User: The target is a DUF503 domain-containing protein from Chloroflexota.

Target sequence: MVVSVCKIEILLYSRSLKEKRRVIKSLLAQIRSRKNVSAAEVGLQDKFDFSIVGLSSVSDNRKVSESIIDQTIRVIENSKFEFEIIKIEREVALGI

Starting nanobody, numbered sequentially: EVQLVESGGGLVQAGGSLRLSCVASGISVSTAKLAWYRQPPGNERDWVATIYGDRIYYADSVKGRFTVSRDNAKNTLYLQMNSLEPEDTATYYCWDLSRKIWGQGTLVTVSS

Structure prediction before any mutation:
């Protein structure tokens, strides 16, 4: 069993927490519509101009789990929402 | 049609300074959501700084050394880079967030 994980730090152009949460909710819904990926906001929930989004993908194959994370990052990059991806941290857990 | 053209790159010794320019056409730098990114040789593009209105943000690696500014009359975005280090070697790009448009890039090489 292979698990790929990713943390993505985002700079948003929101002016309020309500506006930020609307954007993040919509982004997470778009990600969650894809197969074999789990997503949540995992940090900076109290900031209106930042968010940390966590992703995970489980597979029997490292290349498959990493490819799902890559595809999800591309979906985020090509999103209509106005934000900058300012940091990506990723890791693969092997051997389970 | 929106265009971003970077210039000002070159070879500089560590500890030196450079100012990069991004001349915009088809948009106004005073209202656009603009950013600087850089791509080190053989690596992914990294976010450097963002300006939108009176909001300016810097990556931790460049805080205190780099300054973003703009000249609305020349419709130009600037990146002043001080105290340059070899790790700052990269192609620097201007980015329009709303239109998802990159400039062509300008190469900065920092030698020791």

Model: Every structure and binding effect here is computed, not measured.

User: The binder's K100, in CDR3, hydrogen-bonds to the target's backbone at E77 and S79. Does K100H leave binding unchanged?

Model: No, predicted binding goes down. H100 keeps only the E77 bond, although binder Y37 gains a bond to target I85's backbone. Shorter and mostly uncharged, histidine probably suits these backbone oxygens less well.

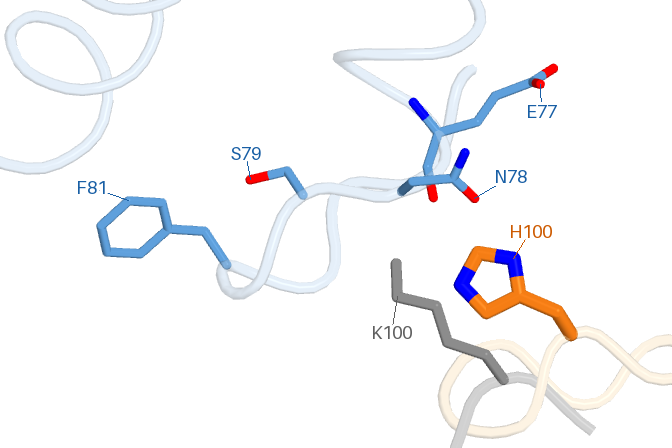
K100H, with the old side chain gray, the new one orange, and target E77, N78, S79 and F81 blue. Throughout, dashed lines are the polar contacts of just the one model drawn; the text counts only contacts that most of the models share.

User: Y57, in CDR2, rests against target L11 and F50 and hydrogen-bonds to D49. How does Y57F look for binding?

Model: Unremarkable, with predicted binding about the same. F57 touches target L11 and Y13. The bond to D49 disappears with the hydroxyl, suggesting it is dispensable.

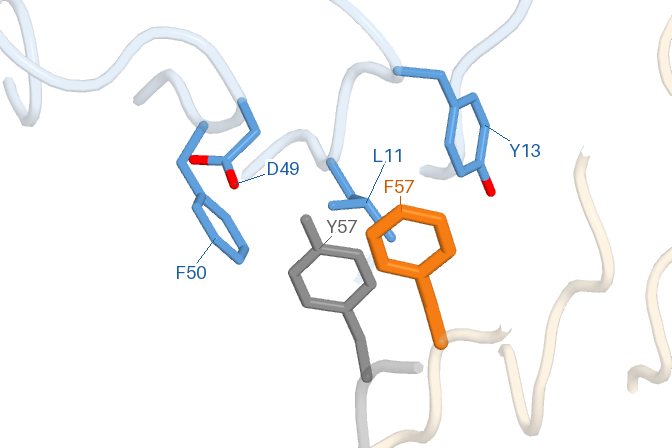
Y57F beside target L11, Y13, D49 and F50.

User: What is your verdict on Y57I, replacing that same ring: a help, a hindrance, or neither?

Model: A large predicted hindrance. No reliable binding arrangement emerges. Branched isoleucine may be unable to cover target L11 and F50 as a flat ring does.

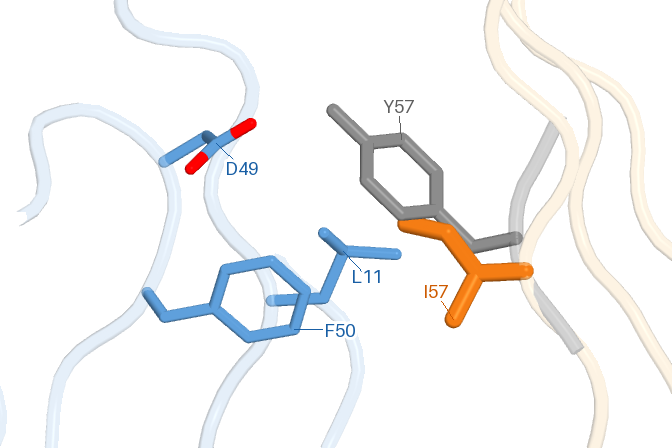
Y57I beside target L11, D49 and F50.

User: S98, in CDR3, hydrogen-bonds to target E82. Does S98D leave binding unchanged?

Model: Yes, essentially unchanged in the prediction. D98 makes no lasting contact, but shifts elsewhere, including a bond from binder T50 to target E84, may compensate.

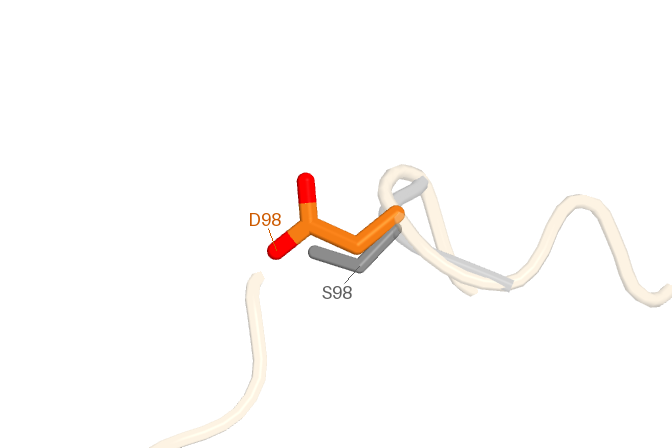
S98D, with the old binder laid onto the new pose and no target residue near enough to draw.

User: T50, in CDR2, sits against target L11 and Y13. How does T50Y look?

Model: Very poor; predicted binding deteriorates sharply. The candidate cannot be placed confidently on the target, perhaps because tyrosine overfills the space.

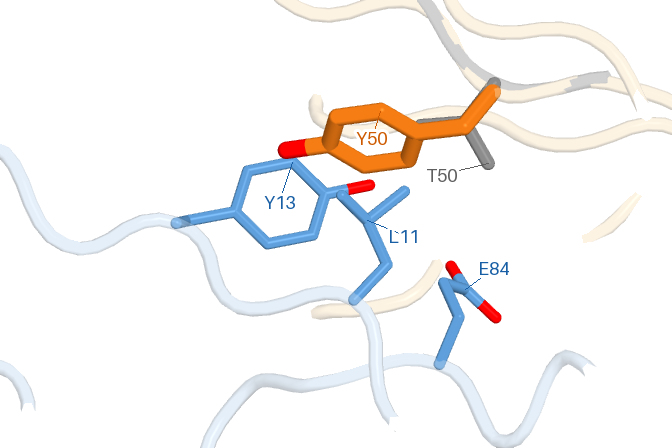
T50Y laid onto the earlier design's pose, with target L11, Y13 and E84.

User: K33, in CDR1, touches target Y13 and E82, forming a salt bridge with the latter. Is K33T a help, a hindrance, or neither?

Model: A hindrance, as modelled. T33 still touches target Y13, but losing the charge pair with E82 is the likely cost.

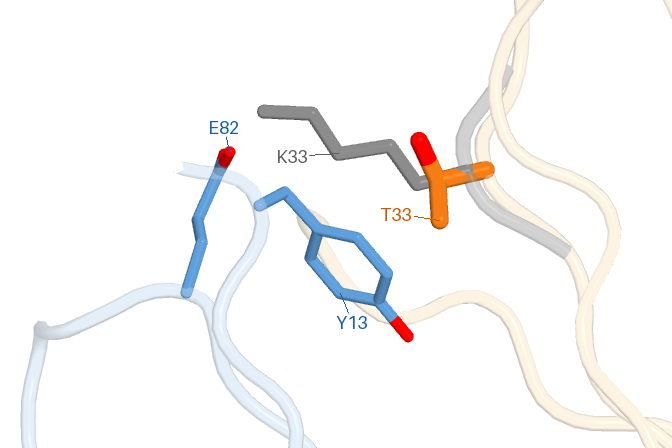
K33T beside target Y13 and E82.

User: Back at the threonine against target L11 and Y13, does T50D leave binding unchanged?

Model: No, predicted binding falls steeply. There is no trustworthy pose to inspect, but burying a charge beside target L11 and near acidic E84 is plausibly costly.

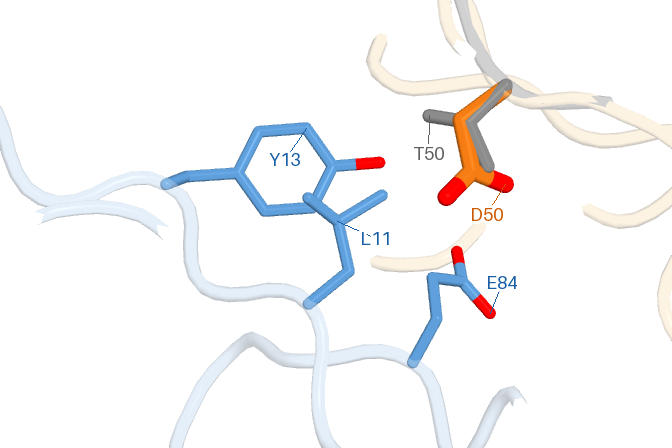
T50D laid onto the earlier design's pose, with target L11, Y13 and E84.

User: How does S98L look, replacing the serine that bonds to target E82?

Model: Poor; computed binding deteriorates. L98 only grazes E82, binder L97 loses contact with it, and binder W95 loses its bond to target E84. Since aspartate is tolerated, hydrophobic bulk seems a likelier problem than the missing serine bond.

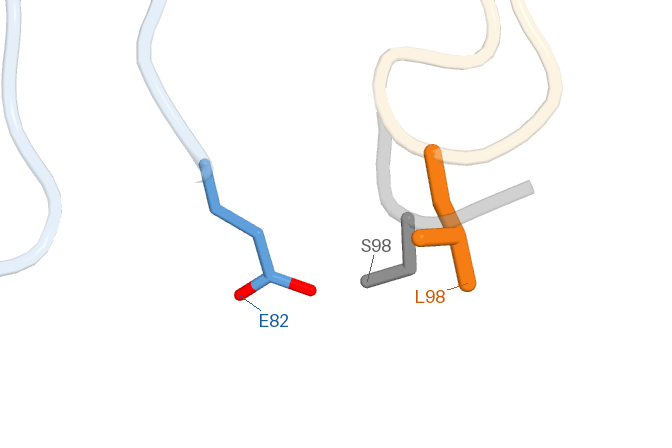
S98L beside target E82.

User: Could you give me your verdict on Y57M, at the tyrosine contacting target L11, D49 and F50?

Model: A major hindrance to predicted binding. No convincing complex forms. Together with isoleucine, this suggests that hydrophobicity without an aromatic ring is insufficient.

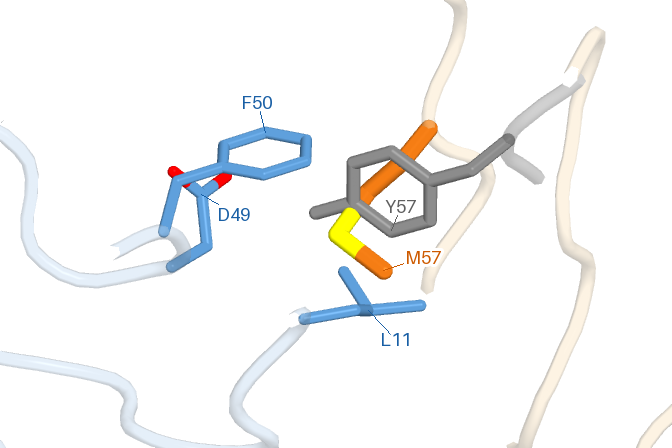
Y57M beside target L11, D49 and F50.

User: L97, in CDR3, lies against target Y13, E82, F83 and E84. Does L97W leave binding unchanged?

Model: Yes, predicted binding is about the same. W97 loses target Y13, keeps the others and bonds to F83's backbone. Binder K33 trades its salt bridge for hydrogen bonds to target Y13 and E82's backbone, so gains and losses may cancel.

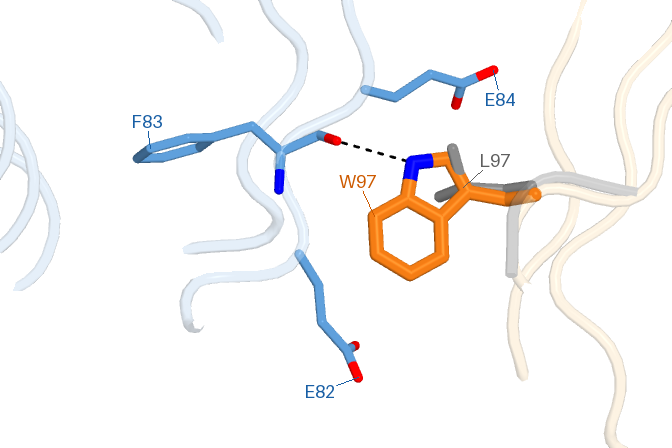
L97W, with the old binder laid onto the new pose, beside target E82, F83 and E84.

User: How does K33V look, at the lysine touching target Y13 and paired with E82?

Model: Poor, with weaker binding expected. V33 retains the Y13 contact but, like threonine, offers E82 no charge, which probably explains the decline. The starting design remains the current lead.

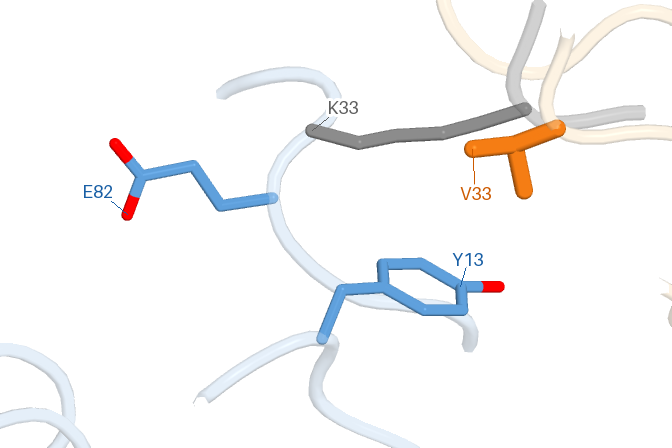
K33V beside target Y13 and E82.

User: Is K100R a help, a hindrance, or neither, where lysine bonds to the target's backbone at E77 and S79?

Model: A predicted help, and this candidate becomes the current lead. R100 bonds to the target's backbone at S79 and F81. Arginine's broad, charged tip probably offers more ways to engage backbone oxygens near the helix end.

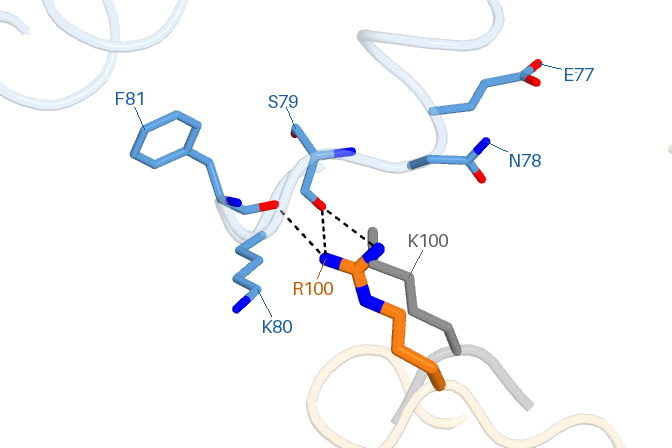
K100R beside target E77, N78, S79, K80 and F81.

User: With R100 carried forward, does K33A, trimming the side chain that meets target Y13 and E82, leave binding unchanged?

Model: No, computed binding drops a long way. A33 still touches target Y13, but the salt bridge is gone, and binder R55 loses its bond to target L12's backbone and its packing against Y13. Losing bulk may compound the loss of charge.

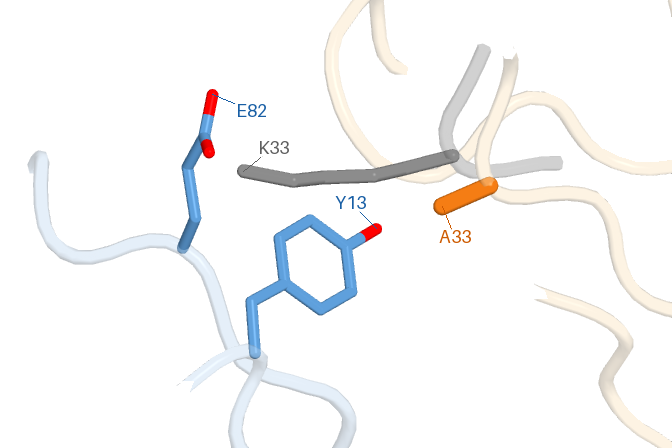
K33A beside target Y13 and E82.

User: Y52, in CDR2, leans on target Y13. How does Y52H look?

Model: Poor; modelled binding weakens. H52 still meets Y13, and nearby contacts are both gained and lost, so they offer no clear explanation.

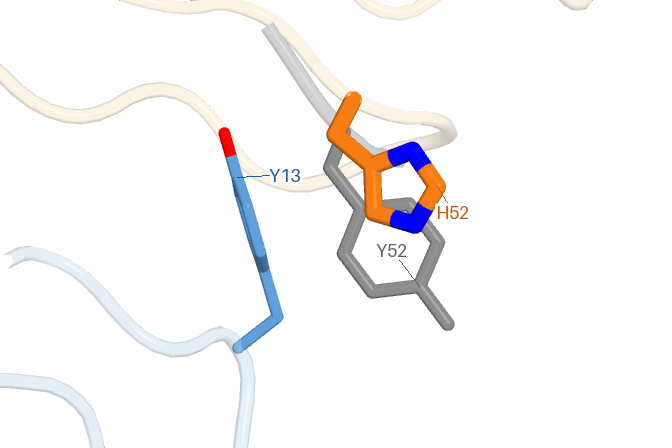
Y52H beside target Y13.

User: What is your verdict on Y57W, where tyrosine covers target L11 and F50 and bonds to D49?

Model: A help to predicted binding, so it joins K100R in the current lead. W57 keeps those contacts and adds target Y13, while binder W47 gains contact with target F50. The larger ring system likely covers this hydrophobic patch more fully while still donating a hydrogen bond.

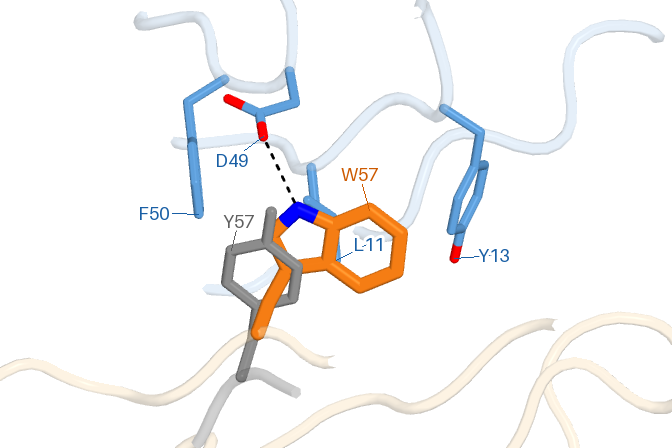
Y57W beside target L11, Y13, D49 and F50.

User: In the current lead, K33 still touches target Y13 and pairs with E82. Does K33N leave binding unchanged?

Model: No, predicted binding goes down. N33 has no stable partner, and binder L97 and S98 lose hold of target E82, although binder Y52 gains a bond to it. Asparagine apparently cannot replace lysine's reach and charge.

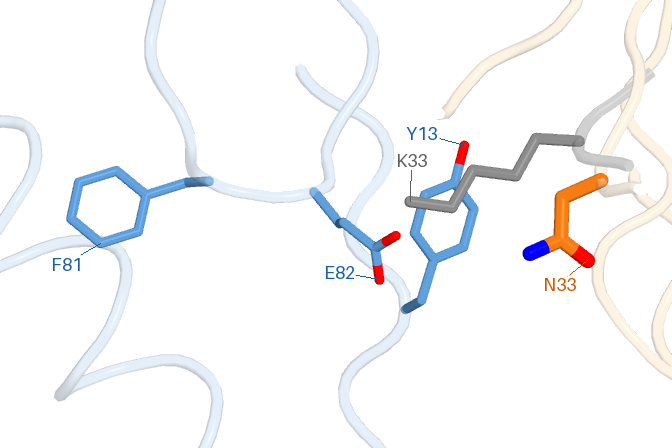
K33N beside target Y13, F81 and E82.

User: Binder L97 now contacts target Y13, E82 and E84. How does L97Y look?

Model: Poor; expected binding deteriorates. Y97 retains only E84. Binder K33 gains a salt bridge to that glutamate, but binder Y37 and S98 lose their bonds to target E84 and E82, respectively. Tryptophan is tolerated in the starting design, so fit may matter more than size.

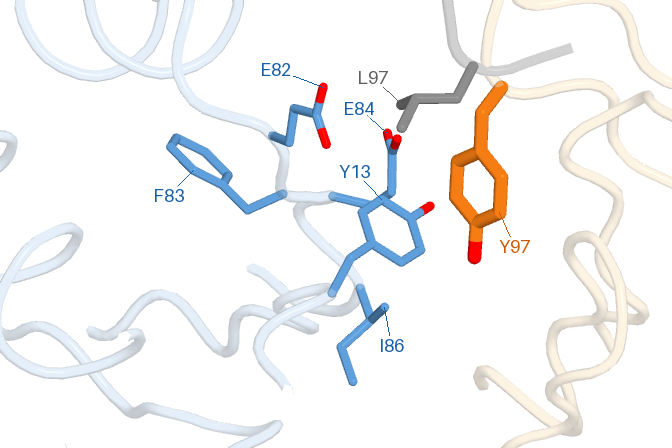
L97Y beside target Y13, E82, F83, E84 and I86.

User: Which candidate is best overall?

Model: Y57W+K100R, whose predicted binding is far better than the starting design's, with a moderately confident interface.

Its sequence: EVQLVESGGGLVQAGGSLRLSCVASGISVSTAKLAWYRQPPGNERDWVATIYGDRIWYADSVKGRFTVSRDNAKNTLYLQMNSLEPEDTATYYCWDLSRRIWGQGTLVTVSS

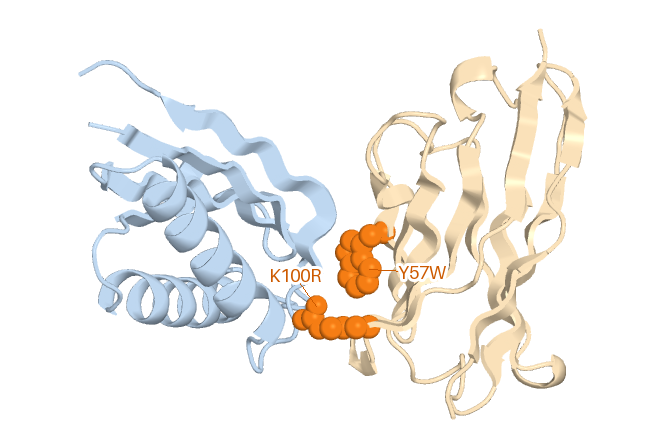
The whole complex, with the target pale blue, the binder pale orange and the Y57W+K100R side chains as orange spheres.

User: What does this target want from a binder?

Model: The predictions favor covering target L11, Y13 and F50 with an aromatic residue at binder position 57, preferably tryptophan, supported by a small, uncharged T50 and by Y52. They also favor long, positive binder side chains: K33 for target E82, and R100 for the target's backbone from E77 to F81. That arginine's exact partner varies, and is E77 in the final model.

Around these, binder L97 lies against target Y13, E82 and E84, binder S98 bonds to E82, and binder R55 holds the target's backbone at Y13 and S14. In the framework, Y37 bonds to target E84 and I85, and W47 covers target F50 and I86, though no substitution tests Y37, W47 or R55.

The predictions disfavor non-aromatic residues at 57, bulk or negative charge at 50, and short, neutral residues at 33, especially alanine. They also weigh against histidine at 52 or 100, leucine at 98 and tyrosine at 97.